Researcher: The target is a Pseudonocardia (S)-ureidoglycine aminohydrolase cupin domain-containing protein: MSQLLGNAFSAELDWKPKTPTLRTGARYLDSLTADTAVDVWGAEVGEYEGVTADEIFVVLEGKAEVTFHRTGETIVIGPGDIVRLFAGDTDTWRTIETIRKVSFYVPPVESGS

The starting nanobody, numbered sequentially, is: QVQLQESGGGLVQAGGSLRLSCAASGSIRGVLIYGWYRQAPGKQRELVAAINSIGLTSYANSVKGRFTISRDNAANTVYLQMNSLKPEDTAVYYCNVLALLEDGDPQSYWGQGTQVTVSS

Modeller: All structures and binding effects here are predicted, not measured.

Researcher: What do L32N and L56Y do to the starting design, our first reference?

Modeller: The mutant underperforms badly in silico. In CDR1, leucine 32 rests against target Y28, which asparagine only grazes. In CDR2, tyrosine 56 keeps target L32 but loses A34. Reduced nonpolar contact may outweigh a new one between binder L47 and target D35.

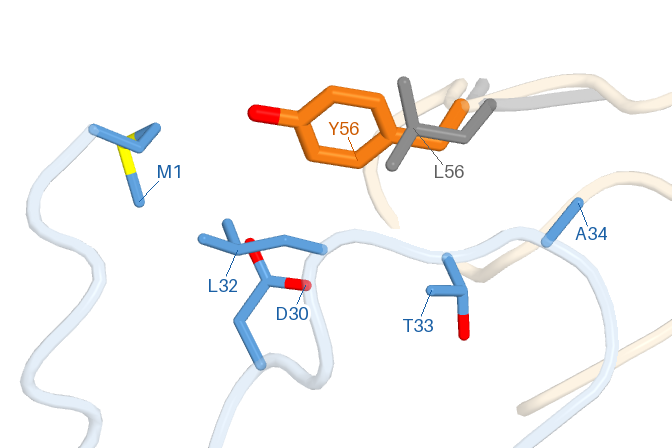
L56Y near target L32, T33 and A34, with the old side chain gray, the new one orange and target residues blue. Throughout, dashed lines are the polar contacts of just the one model drawn; only those that persist from model to model count as bonds in the text.

Researcher: And R29Y, L32P and I54V?

Modeller: They fall far below the reference. Tyrosine 29 gives up CDR1's salt bridge to target D14, and valine 54 loses a faint CDR2 contact with target D30. Proline still meets target Y28, though it may constrain the loop.

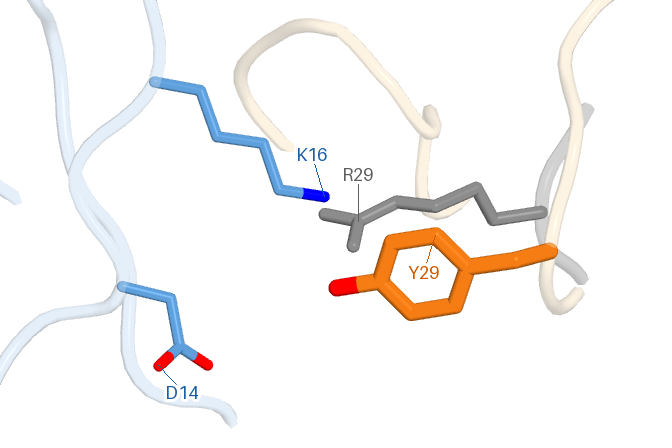
R29Y beside target D14 and K16.

Researcher: What about G104L and P106S, in CDR3?

Modeller: This mutant outperforms in silico and becomes the reference. Glycine's backbone hydrogen bond to target Y28 gives way to leucine lying against target D14 and K16. Serine keeps target Y105 but loses Y28. Leucine may help by covering lysine's hydrocarbon stem, although the two mutations aren't separated.

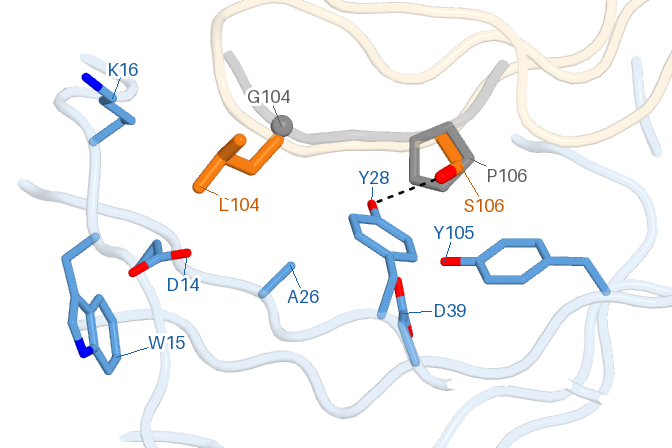
G104L and P106S with target D14, K16, Y28 and Y105.

Researcher: Does adding T57A and N96L help?

Modeller: No, the pair underperforms heavily. The original residues only brush target A34 and P108, respectively, yet the mutant has no reliable predicted placement. Such light contacts don't explain the drop.

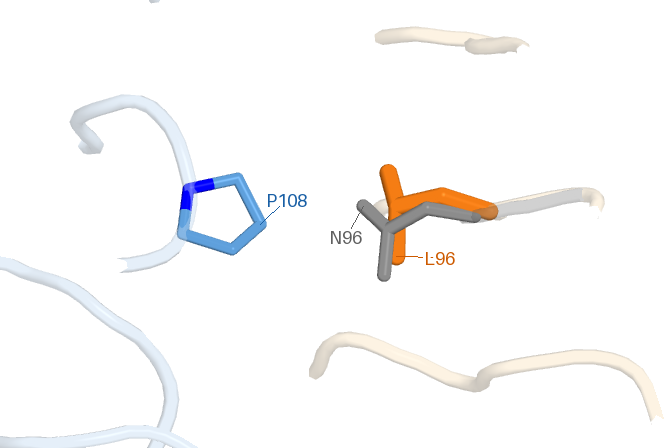
N96L near target P108, overlaid on the reference pose.

Researcher: How do L98F and S106D fare?

Modeller: Much worse, with no dependable binding mode. Both original CDR3 residues touch target Y105. Phenylalanine might crowd that spot, and aspartate could be repelled by nearby target D39.

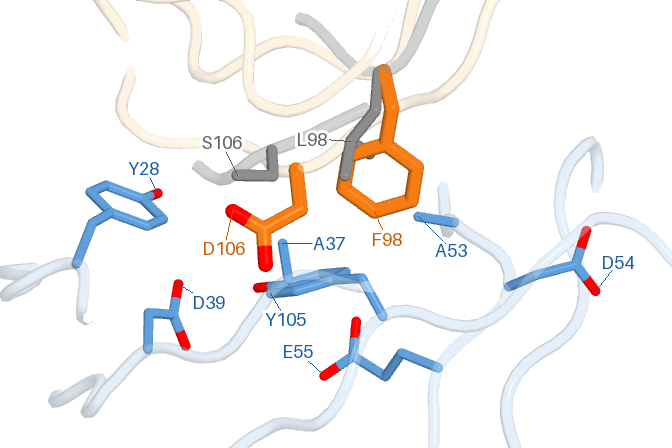
L98F and S106D overlaid on the reference pose, near target D39 and Y105.

Researcher: And N52L with S58Y, in CDR2?

Modeller: These underperform by a wide margin, leaving the pose uncertain. Asparagine 52 hydrogen-bonds to target T33's backbone, which leucine's side chain cannot do. Serine 58 skims target A34, where tyrosine may be too bulky.

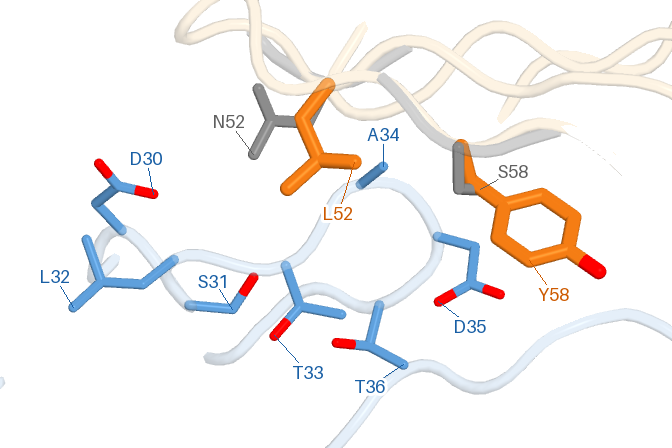
N52L and S58Y overlaid on the reference pose, beside target T33 and A34.

Researcher: What happens with L56S, S106I and Q107R?

Modeller: The mutant ranks far lower. Serine 56 loses leucine's hydrophobic contact with target L32, a plausible cost. Isoleucine 106 adds target D39 to Y105, while arginine 107 lies against target V51 as glutamine does.

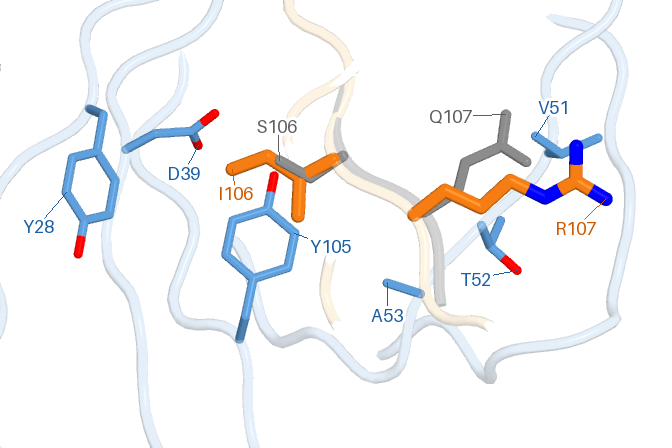
S106I and Q107R with target D39, V51 and Y105.

Researcher: How about L100S and L104F?

Modeller: They underperform in silico. Neither residue at 100 holds a steady contact. Phenylalanine 104 spreads beyond target D14 and K16 to W15, G25 and A26, so wider contact doesn't guarantee improvement, and the contacts leave this loss unexplained.

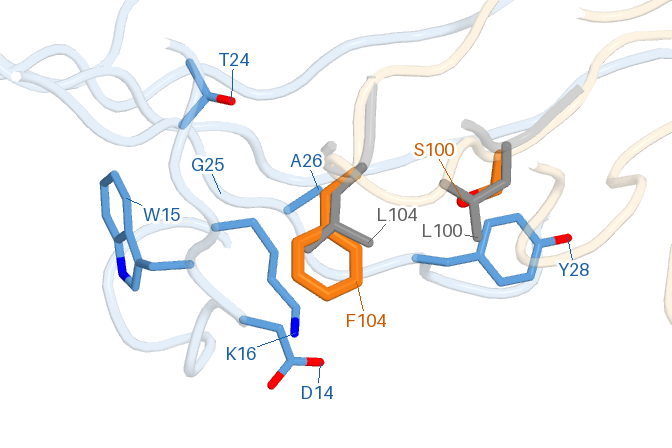
L104F and L100S near target D14, W15, K16 and A26.

Researcher: And S58T with S106Y?

Modeller: The predicted loss is large. Threonine goes from serine's light touch on target A34 to resting on A34 and D35, and tyrosine reaches target D39 as well as Y105. These added contacts offer no explanation.

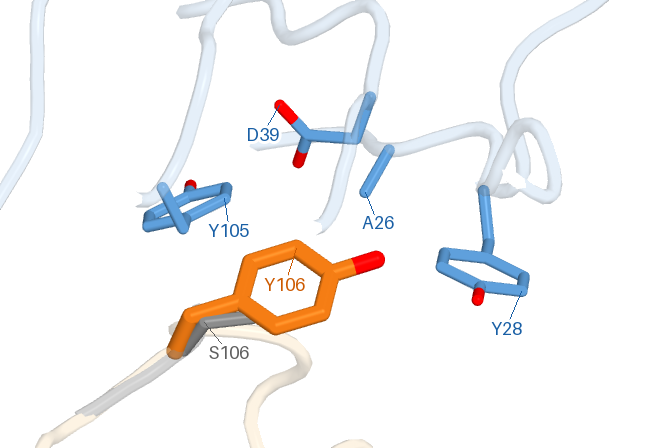
S106Y with target Y28, D39 and Y105.

Researcher: What do L56S, N96Y and S106R give?

Modeller: A mutant that underperforms severely. Arginine 106 forms a salt bridge with target D39 and a hydrogen bond with Y105, but approaches the target's positive K101. Tyrosine 96 sits more firmly on target P108. Perhaps the losses matter more: position 56 releases target L32, and binder D105 loses its hydrogen bond to target W41.

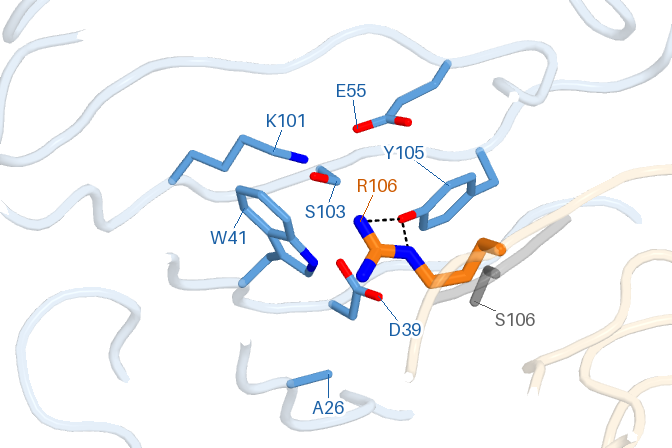
S106R among target D39, W41, K101 and Y105.

Researcher: What about I54L and D103R?

Modeller: They trail the reference badly, and no convincing pose emerges. Isoleucine 54 rests on target D30, and CDR3's aspartate 103 pairs with target K18. Arginine would replace that attraction with repulsion, a likely contributor.

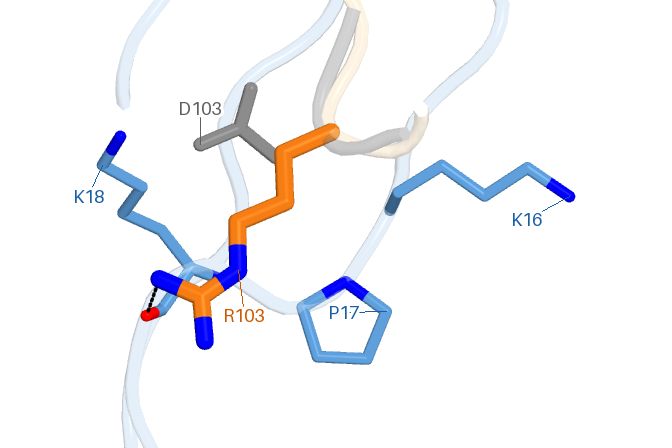
D103R near target K16 and K18, overlaid on the reference pose.

Researcher: And I51D with D105S?

Modeller: Performance drops steeply, with no trustworthy placement. CDR3's aspartate 105 binds target K18 and W41, and serine lacks its charge and reach. Isoleucine 51 hardly meets target A34, but a charge there might disturb the nanobody's own packing.

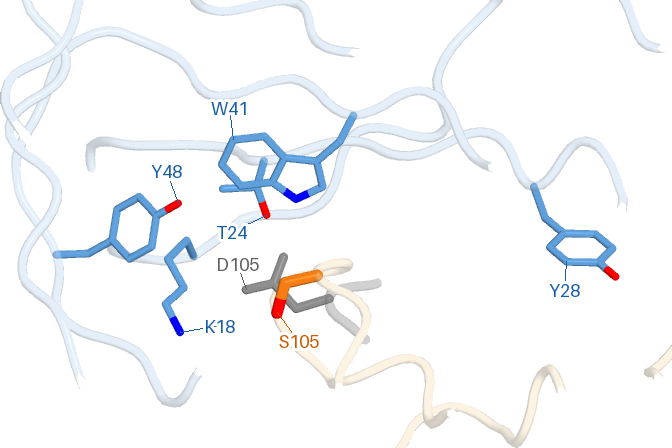
D105S overlaid on the reference pose, near target K18 and W41.

Researcher: How do L32F, I33Y and I54N compare?

Modeller: They underperform greatly. Phenylalanine keeps target Y28 and gains A37, while tyrosine keeps D35 and T36 but loses A37. Asparagine turns the target D30 contact into a hydrogen bond, and binder Q44 gains one to target E110. The contacts don't account for the decline.

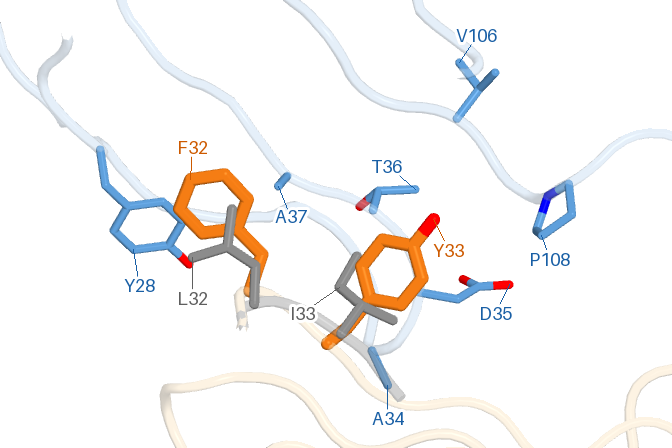
I33Y and L32F with target Y28, D35, T36 and A37.

Researcher: What about L104G, S106I and Q107E?

Modeller: This mutant is far behind. Isoleucine again adds target D39, and glutamate gains a hydrogen bond to target V51's backbone. Glycine, however, abandons leucine's contacts with target D14 and K16, which may be the greater effect.

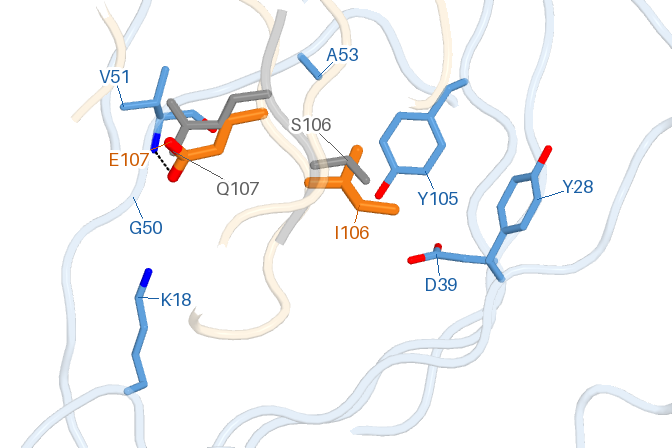
S106I and Q107E near target D39, V51 and Y105.

Researcher: And L56G, L104N and S106I?

Modeller: They underperform sharply in silico. Asparagine 104 hydrogen-bonds to target D14's backbone and touches K16 and A26, and isoleucine adds target D39. But glycine loses target L32, and binder D105 loses its bond to target W41. Removing two nonpolar leucines may cost more than the new contacts return.

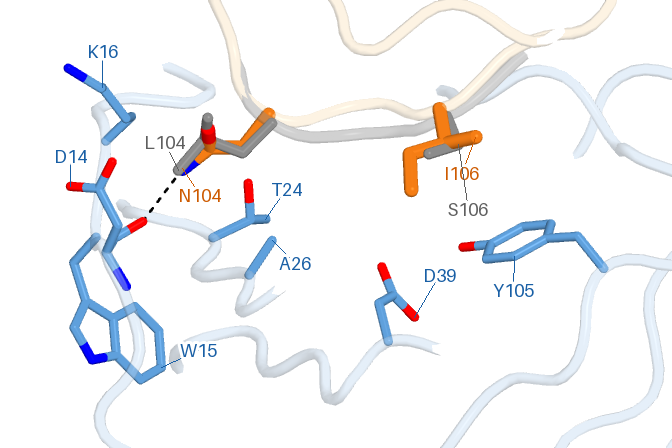
L104N and S106I with target D14, K16, D39 and Y105.

Researcher: What comes of S58M, N96W and D105L?

Modeller: Another large decline. Methionine extends onto target A34 and D35, and tryptophan onto target P108. Leucine still touches target W41 but forfeits the hydrogen bond and the K18 salt bridge. As with D105S, the missing charge is a reasonable suspect.

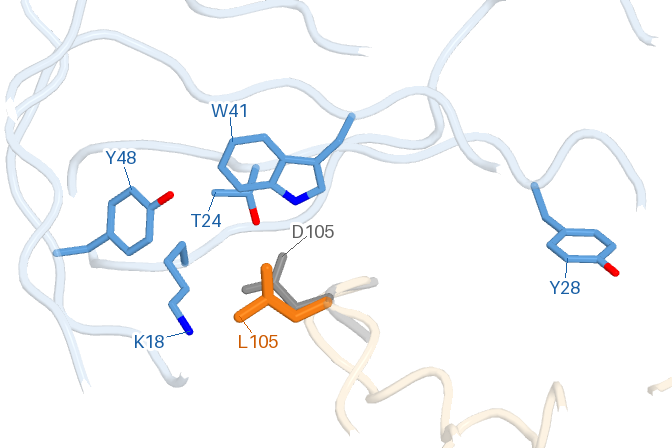
D105L beside target K18 and W41.

Researcher: How about L100M, S106I and S108R?

Modeller: Together they outperform the reference in silico and replace it. Methionine reaches target Y28, where leucine has no steady contact, and isoleucine touches target D39 and Y105. Serine 108 only grazes target A53 and A87, whereas arginine forms a salt bridge with D54, hydrogen-bonds to V106's backbone and lies against P108. Meanwhile, binder L98 loses target Y105, and binder D105 its bond to target W41. Since S106I also appears in losing mutants, its partners may drive the gain, but none is isolated.

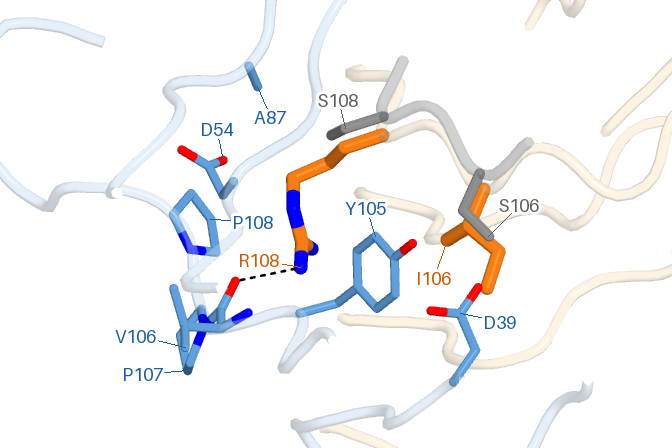
S106I and S108R with target D39, D54, Y105, V106 and P108.

Researcher: And G30L with L56S on that reference?

Modeller: The pair underperforms. Position 30, in CDR1, makes no lasting contact either way. Leucine 56 covers target L32 and T33, while serine only skims L32 and A34, again suggesting that this site favors leucine.

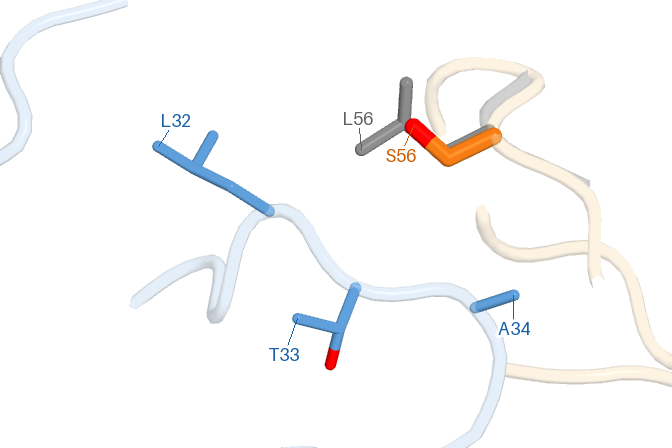
L56S beside target L32, T33 and A34.

Researcher: What do I33F, I54E and L104S do?

Modeller: They underperform by a long way. Phenylalanine keeps isoleucine's contacts, but glutamate loses target M1 and brings negative charge beside D30. Serine retains little of leucine's hold on target D14, K16 and A26, and binder N52 loses its bond to target T33. Repulsion and lost packing probably both contribute.

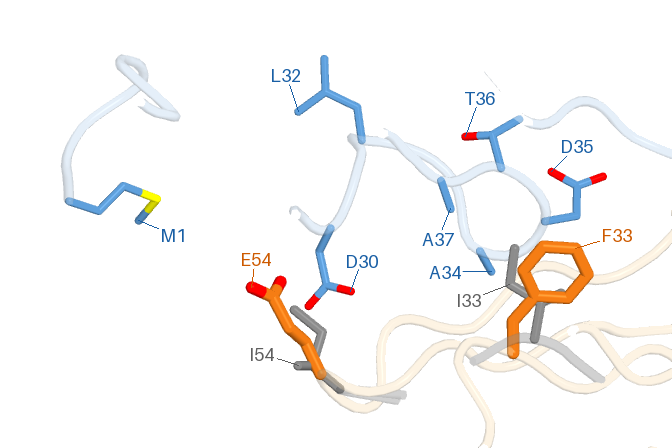
I33F and I54E near target M1, D30, D35 and T36.

Researcher: Which design is best overall?

Modeller: The one carrying L100M, G104L, P106I and S108R relative to the start, which it far outperforms in silico, with a confidently predicted interface: QVQLQESGGGLVQAGGSLRLSCAASGSIRGVLIYGWYRQAPGKQRELVAAINSIGLTSYANSVKGRFTISRDNAANTVYLQMNSLKPEDTAVYYCNVLAMLEDLDIQRYWGQGTQVTVSS

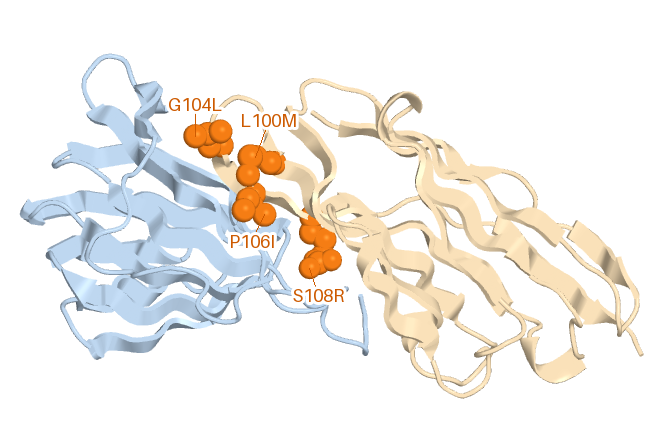
The final complex, with the target pale blue, the binder pale orange and side chains differing from the start as orange spheres.

Researcher: What does this target want from a binder?

Modeller: The predictions favor a CDR3 that mixes matched charges with flexible or branched nonpolar side chains. Binder D103 and D105 pair with target K18, and R108 with target D54. Binder M100 meets target Y28, L104 covers target D14, K16 and A26, and I106 rests on target D39 and Y105.

Elsewhere they favor keeping binder L32 on target Y28, I33 along target A34 to T36, I54 by target M1 and D30, and L56 on target L32. Binder N52 supplies a hydrogen bond to target T33's backbone, and framework Y37 and W110 lie against target P108.

They disfavor removing the aspartates facing target K18, placing acids near target D30 or D39, shrinking binder 56 or 104, and adding aromatic bulk simply for more contact. Because mutations always come in groups here, each single-position preference remains an inference.